Client: The target is a DUF7848 domain-containing protein from Streptomyces, possibly just one domain of it: MSGGYRFARFPLVRRSGPLVFRVQCEVCAEIGPQAETGDAAMMWAVLHLDDHPGRELFRELSSTPYRAEPHS

My starting antibody Fv, numbered sequentially along each chain, is: VH: EVQLLESGPELVRLGASVKVSCKASGYTFTRSAMYWVKQSHGKSLEWIGYINPNTGRTSYNQKFKGKATLTVDKSSSTAFMHLNSLTSEDSAVYYCARLPYNADYGRSEAYWGQGTSVTVSS VL: DIVMTQAAPSVPVTPGESVSISCRSSKSLQSSSGTNILYWFLQRPGQSPQLLIYRASNRASGVPDRFSGSGSGTAFTLRISKVEAEDVGVYYCMQDRELPLTFGGGTKLDVK

Predicted starting complex, target first:
Amino acid sequence: MSGGYRFARFPLVRRSGPLVFRVQCEVCAEIGPQAETGDAAMMWAVLHLDDHPGRELFRELSSTPYRAEPHS
Amino acid sequence: EVQLLESGPELVRLGASVKVSCKASGYTFTRSAMYWVKQSHGKSLEWIGYINPNTGRTSYNQKFKGKATLTVDKSSSTAFMHLNSLTSEDSAVYYCARLPYNADYGRSEAYWGQGTSVTVSS
Amino acid sequence: DIVMTQAAPSVPVTPGESVSISCRSSKSLQSSSGTNILYWFLQRPGQSPQLLIYRASNRASGVPDRFSGSGSGTAFTLRISKVEAEDVGVYYCMQDRELPLTFGGGTKLDVK
Repeated sequence: MSGGYRFARFPLVRRSGPLVFRVQCEVCAEIGPQAETGDAAMMWAVLHLDDHPGRELFRELSSTPYRAEPHS
Repeated sequence: EVQLLESGPELVRLGASVKVSCKASGYTFTRSAMYWVKQSHGKSLEWIGYINPNTGRTSYNQKFKGKATLTVDKSSSTAFMHLNSLTSEDSAVYYCARLPYNADYGRSEAYWGQGTSVTVSS
Repeated sequence: DIVMTQAAPSVPVTPGESVSISCRSSKSLQSSSGTNILYWFLQRPGQSPQLLIYRASNRASGVPDRFSGSGSGTAFTLRISKVEAEDVGVYYCMQDRELPLTFGGGTKLDVK
């Protein structure tokens, strides 16, 4: 599938806009700043772990913009 | 504006249980841990634990493992603390809090509930 | 557990004077990047605590510049210049370097 998900009546298609990243600590729920790459977003996690040894679980979050296709 | 509104005061019997609620508003509930803190009369603050509202993951102070259980209800943006097997040593004010909270990349803020007084009677 | 010690349980002060409140930790609160993971809170009578200083030396939003924090490693100081009557309350230090989070015993500022 080229950039989209299909539902019965409203296909979701990727629209223009940036793919952006954040990292969330899964121990304390804190979330780092938005970044343009996963590696840049992970820099926050490195600093967070250095500040808080033991807060060692992280999840990379990505955000891709979508829209529903208009009714035809 | 961030607001943490706790449930009202509790007078409970020795050996009973109590559940304190903390309703959050003014921020995305799942993006910040909810901390619970105990303050016995005339004494310092003790961290009980925190819960990640997104995953339900908890971290407890060892002193409160078995005493306190932290849960959340994401649909109502409410955190709960359950205390079991109450003794007179559990009589205290209990706060929910967001500690410390990064409000603006590298800045820290903190928000506290108004406190819930729990009094354990014999 | 990191033990946080505030040696003075109370400090009397006259409005207009300056005061320092000390806090020590049993273990260094400094990360390898040099950040000190130490916080100061004020609890005014009948109120919830409020954050004054984060990461040892940074004032929280809305905190007057008469409050300042200093120190590193295991020894930290909160300084209040030109104390005002509204500064009455108990001051707590807290570390978030290691779990469990731990607070100092508090220092009551008794404004005359």

Where is the site?

Consultant: VH meets the target's strand and loop from Arg22 to Pro33. VL meets helical Asp50 and Asp51 and the following loop, with His52, Pro53 and Arg55. All structures and outcomes here are computed, not measured.

Client: Comment on asparagine in place of VH Arg31, arginine in place of VL Ser33 and histidine in place of VL Arg97, together.

Consultant: They favour predicted binding, and this mutant becomes the reference. VH Asn31 removes a positive charge near target Arg22. VL Arg33 packs against target Leu47 and forms salt bridges with Asp50 and Asp51, while VL His97 keeps a hydrogen bond to the Asp51 backbone. Better charge matching may explain the gain.

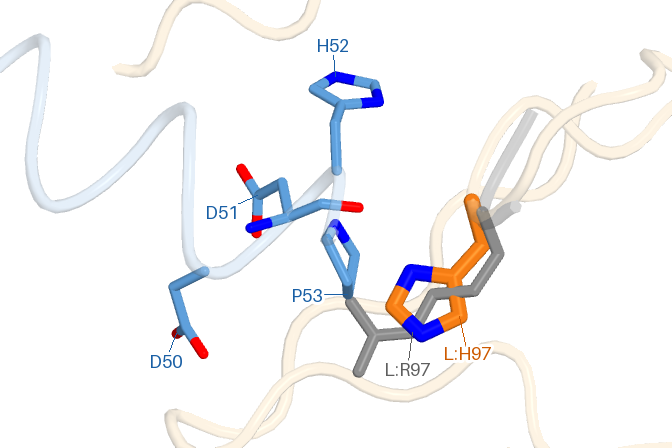
Histidine (orange) in place of VL Arg97 (gray), with target Asp50 to Pro53 (blue). Only one of the repeated predictions is pictured each time, with dashes for its possible hydrogen bonds; the text counts only contacts that most of the models share.

Client: Verdict on proline in place of VH Asn102, methionine in place of VH Ala103 and phenylalanine in place of VL Asp96?

Consultant: Predicted to be severely detrimental, with no reliable pose. Phenylalanine cannot make VL Asp96's salt bridge to target Arg55, and proline may distort CDR-H3. Either could contribute.

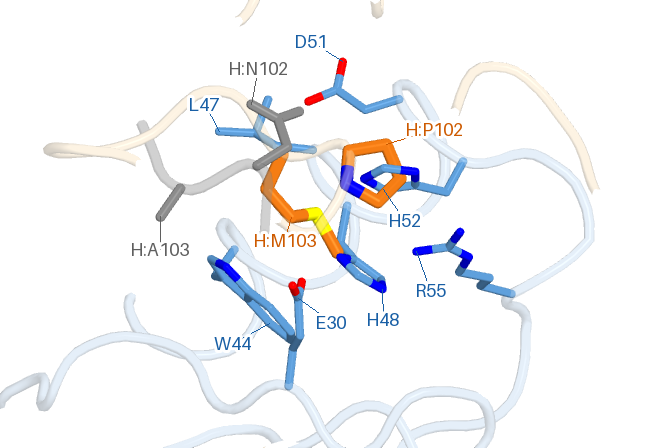
Proline and methionine in place of VH Asn102 and Ala103, overlaid on the earlier pose near target Glu30 and Trp44.

Client: Does phenylalanine in place of VL Ser32 outperform the reference?

Consultant: No, predicted performance is on par. The backbone hydrogen bond to target Asp50 survives, while the hydroxyl's bond and VL Arg33's bridge to Asp50 appear dispensable.

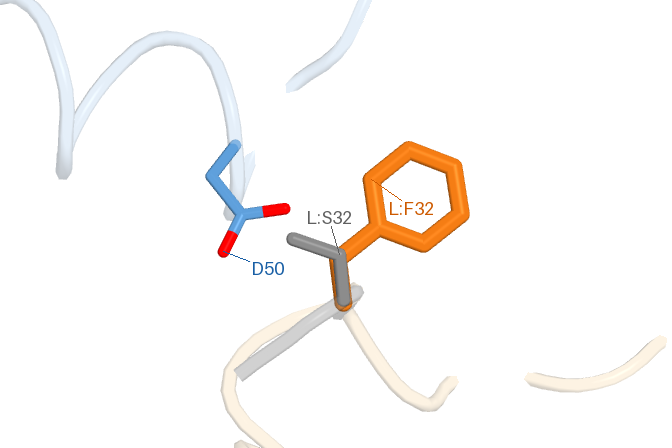
Phenylalanine in place of VL Ser32, with target Asp50.

Client: How does glutamate in place of VL Leu99 affect binding?

Consultant: It favours predicted binding and is carried forward. Both side chains only graze target Arg55, but an acid plausibly suits that positive neighbourhood. VH Tyr50 gains packing and a hydrogen bond with Arg55, and VH Asn31 bonds to target Gln24.

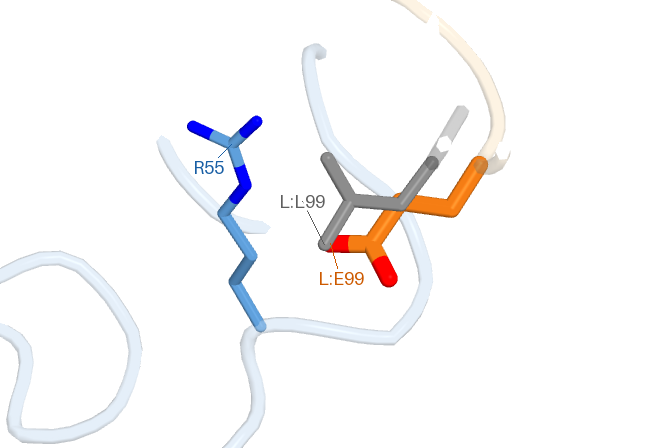
Glutamate in place of VL Leu99, with target Arg55.

Client: Verdict on valine in place of VH Ser32, asparagine in place of VL Ser31 and methionine in place of VL Arg33?

Consultant: Strongly detrimental in the prediction, which finds no convincing pose. In the reference, VL Ser31 hydrogen-bonds to target Asp51 and VL Arg33 pairs with its charge. Disturbing both may be costly, though the valine could also matter.

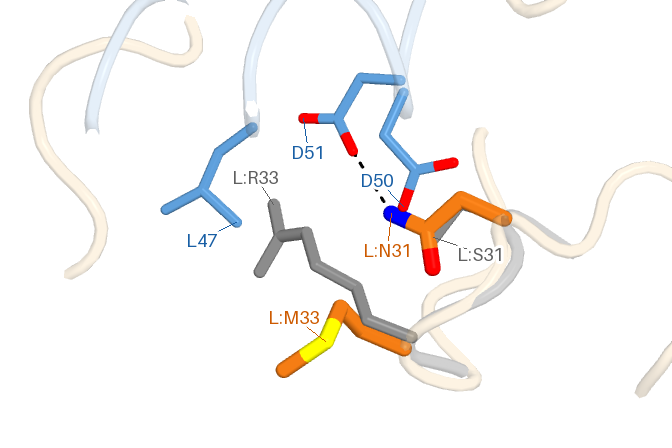
Asparagine and methionine in place of VL Ser31 and Arg33, with target Leu47, Asp50 and Asp51.

Client: Is the reference outperformed with isoleucine in place of VH Arg57, histidine in place of VH Pro100, and isoleucines in place of VL Glu98 and Leu101?

Consultant: Yes, as modelled, and all four are kept. VH Ile57 packs against target Glu26 instead of Val27, and VL Ile98 gains contact with target Pro53. The other two touch little or nothing. VH Thr55 also engages Glu26, although some contacts elsewhere lapse. The new nonpolar packing may help, but no mutation is tested alone.

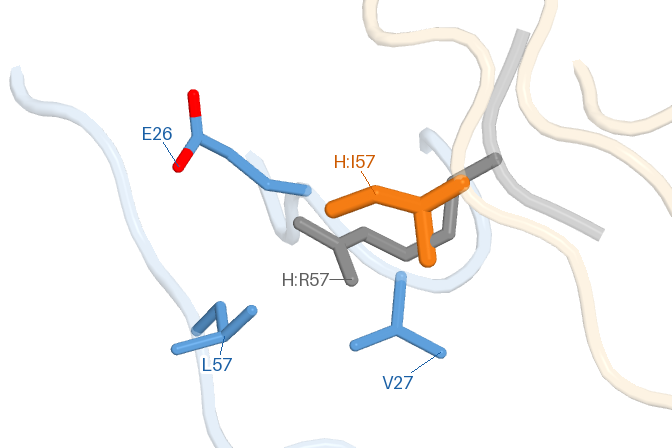
Isoleucine in place of VH Arg57, with target Glu26 and Val27.

Client: Comment on asparagine in place of VH Thr30, histidine in place of VH Thr55 and lysine in place of VL Ser31.

Consultant: They disfavour predicted binding. VH position 30 loses its backbone bond to target Gln24, and VH His55 bonds to target Glu26's side chain instead of its backbone. VL Lys31 loses serine's bond to target Asp51, suggesting that positive charge cannot substitute for a close fit.

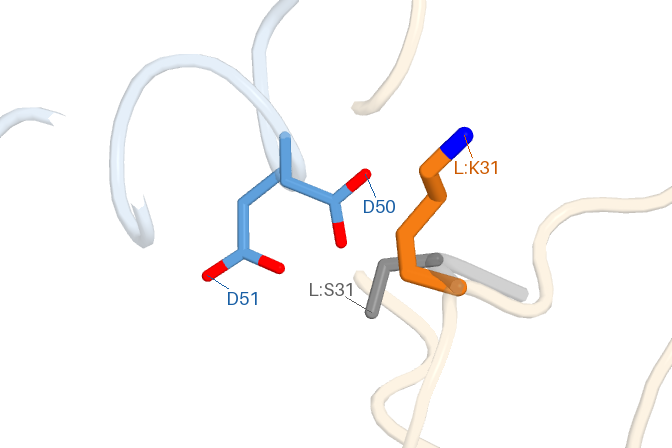
Lysine in place of VL Ser31, with target Asp50 and Asp51.

Client: Verdict on proline in place of VH Ala103, valine in place of VL Ile37 and lysine in place of VL Arg55?

Consultant: Neutral in the prediction. VH Pro103 adds packing against target Ile31, and VL Val37 still touches target Asp51, but VL positions 33 and 55 lose their salt bridges to it. Gains and losses may cancel.

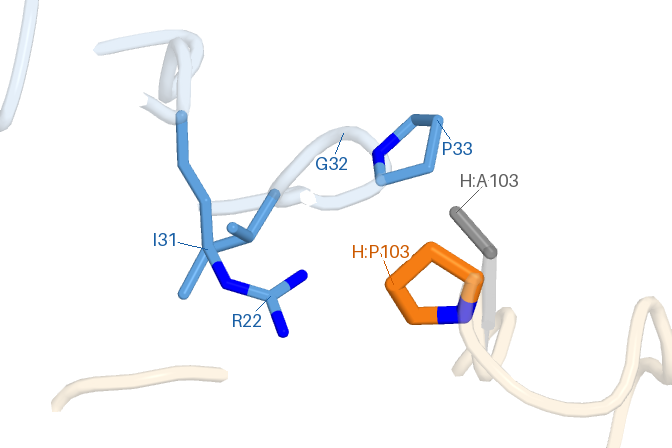
Proline in place of VH Ala103, with target Ile31, Gly32 and Pro33.

Client: Does the mutant with serine in place of VH Asn31 and lysines in place of VL Ser32 and His97 beat the reference?

Consultant: No, it is predicted to be level. VL Lys32 keeps the backbone bond to target Asp50, but neither lysine forms a salt bridge. Contacts from VH 31 and VL 97 fade, and it is unclear why that costs nothing.

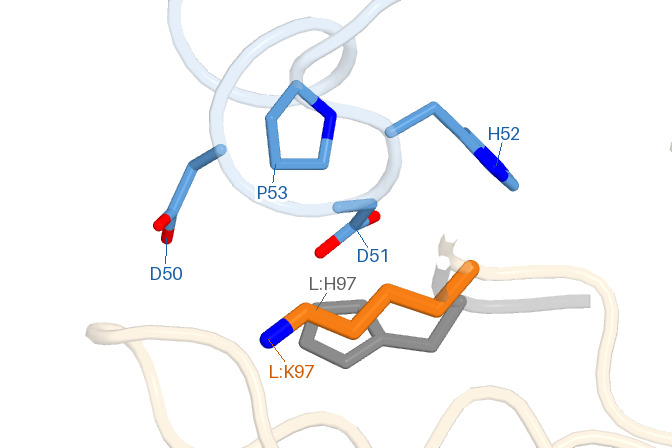
Lysine in place of VL His97, with target Asp50 to Pro53.

Client: Comment on aspartate in place of VH Thr30, tryptophan in place of VH Leu99 and phenylalanine in place of VL Ser32.

Consultant: They favour predicted binding, giving a new reference. VL Phe32 trades a side-chain hydrogen bond for packing against target Asp50, but it was neutral alone earlier. VH Asp30 loses the bond to target Gln24, and VH Trp99 makes no steady contact. The contacts leave this gain unexplained.

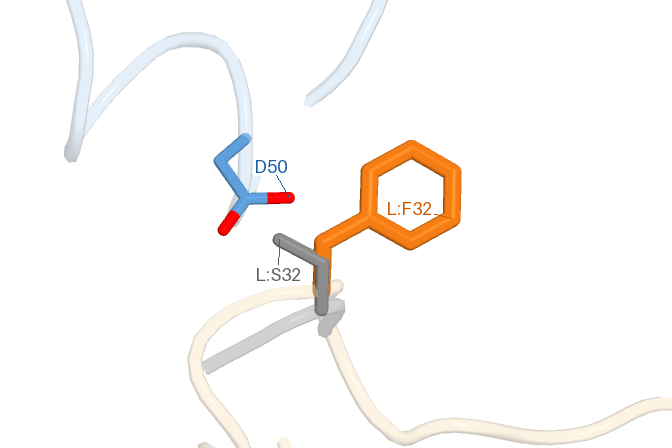
Phenylalanine in place of VL Ser32, with target Asp50.

Client: Verdict on leucine in place of VH Ile57, proline in place of VH His100 and glutamine in place of VL His97?

Consultant: Heavily detrimental, by prediction. The VH replacements still pack against target Glu26 and Glu30. However, VL Gln97 loses histidine's bond to target Asp51 and most of its packing against Pro53, and VH Tyr50 stops packing against target Arg55. Lysine also loosened position 97 in a neutral mutant, so that loss may not explain everything.

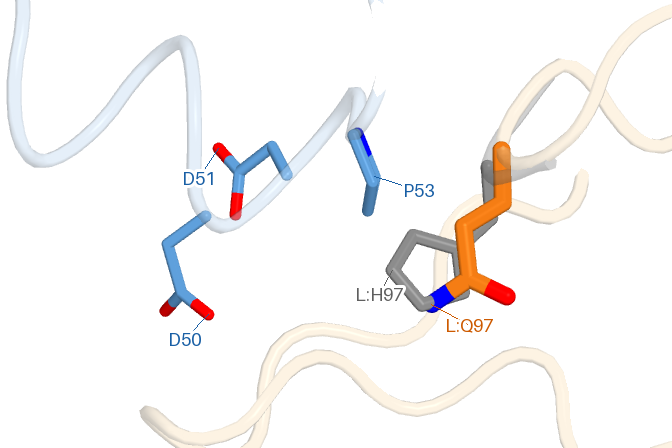
Glutamine in place of VL His97, with target Asp50, Asp51 and Pro53.

Client: Does asparagine in place of VL Ile37 outperform the reference?

Consultant: No, it is predicted to underperform. Isoleucine packs against target Asp51, whereas asparagine only brushes it. Since valine kept that contact in a neutral mutant, this position seems to need a nonpolar side chain, even beside an acid.

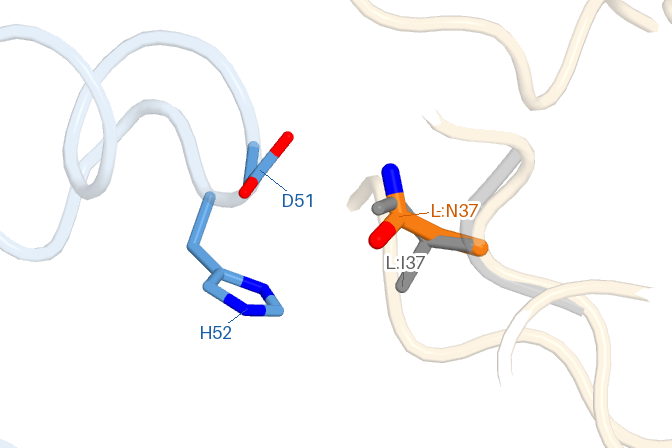
Asparagine in place of VL Ile37, with target Asp51 and His52.

Client: Comment on phenylalanine in place of VH Tyr50 and serines in place of VH Asn54 and Ala103.

Consultant: They neither favour nor disfavour predicted binding. The ring keeps its packing but loses the hydrogen bond to target Arg55. The serines add bonds to target Arg59 and the Ile31 backbone, without net benefit.

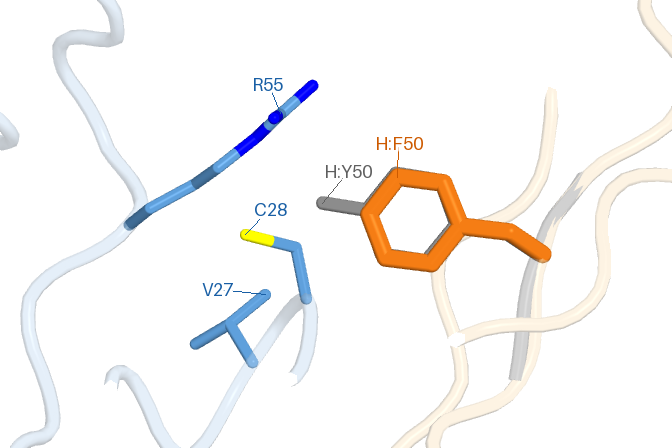
Phenylalanine in place of VH Tyr50, with target Val27, Cys28 and Arg55.

Client: Verdict on arginine in place of VL Phe32?

Consultant: Predicted to be neutral. Arginine packs against target Asp50 without forming a salt bridge. The backbone bond goes, as does VL Arg55's bridge to target Asp51, so this area appears forgiving.

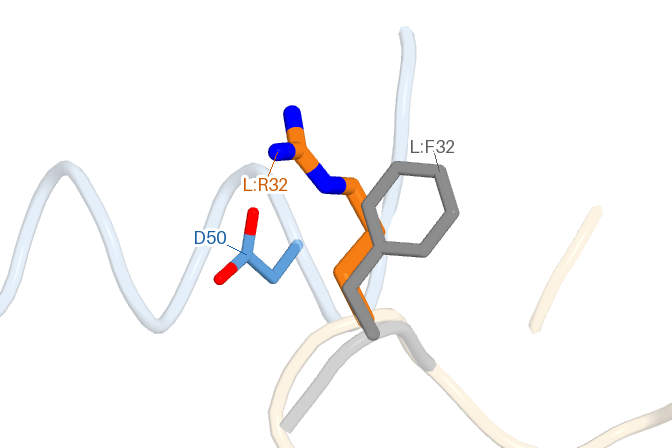
Arginine in place of VL Phe32, with target Asp50.

Client: Is the reference outperformed with serine in place of VH Asn31, leucine in place of VH Ile57, isoleucine in place of VL Ser31 and glycine in place of VL Asp96?

Consultant: No, the prediction is far worse, with no dependable pose. The VL mutations remove the groups that bond to target Asp51 and Arg55, a plausible cause. Yet VH Leu57 also appears in another large drop and cannot be cleared.

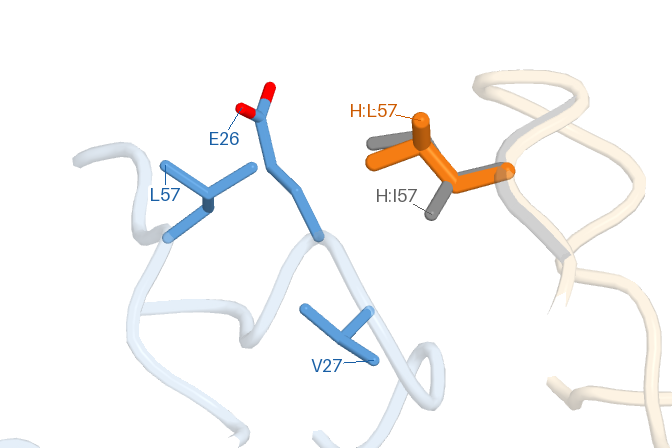
Leucine in place of VH Ile57, with target Glu26 and Val27.

Client: Comment on phenylalanine in place of VH Tyr50, alone.

Consultant: Predicted binding is about unchanged. The ring still packs against target Val27, Cys28 and Arg55, so the hydroxyl seems optional.

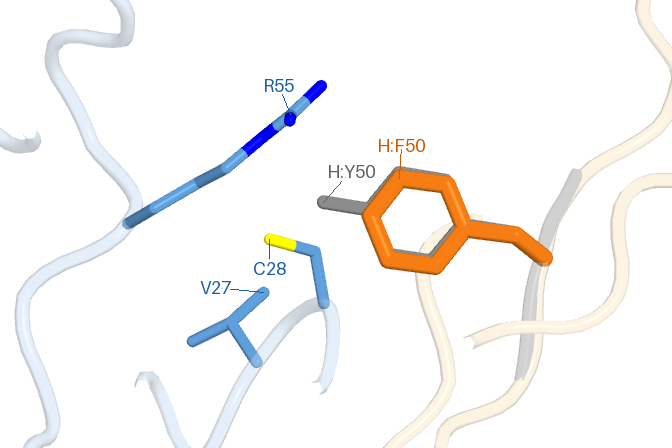
Phenylalanine in place of VH Tyr50, with target Val27, Cys28 and Arg55.

Client: Which design is best overall?

Consultant: The reference that gained VH Asp30, VH Trp99 and VL Phe32. It is predicted to bind far better than the start, with moderate confidence in its interface: VH: EVQLLESGPELVRLGASVKVSCKASGYTFDNSAMYWVKQSHGKSLEWIGYINPNTGITSYNQKFKGKATLTVDKSSSTAFMHLNSLTSEDSAVYYCARWHYNADYGRSEAYWGQGTSVTVSS VL: DIVMTQAAPSVPVTPGESVSISCRSSKSLQSFRGTNILYWFLQRPGQSPQLLIYRASNRASGVPDRFSGSGSGTAFTLRISKVEAEDVGVYYCMQDHIEPITFGGGTKLDVK

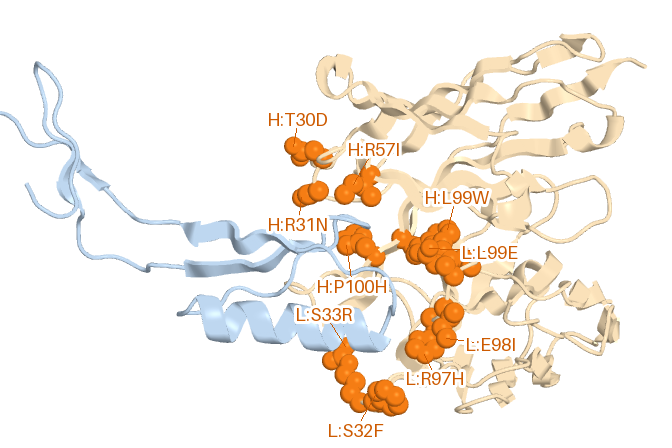
The final complex, with the target pale blue, the binder pale orange and mutated side chains as orange spheres.

Client: What does this target want from a binder?

Consultant: Around target Asp50 and Asp51, the predictions favour a small hydrogen-bonding serine at VL 31, arginine at VL 33 and a branched nonpolar residue at VL 37, with histidine at VL 97 against Pro53. Target Arg55 suits acids at VL 96 and 99, both salt-bridged to it in the final model, and an aromatic ring at VH 50. The target's Glu26 to Ala29 stretch is held through backbone bonds by VH Ala33, Asn52 and Thr55, with VH Ile57 packing alongside. VL 32 tolerates varied side chains.

The predictions argue against a polar residue at VL 37. Less certainly, because these mutations come in groups, they discourage enlarging VL Ser31, removing VL Asp96 or placing leucine at VH 57.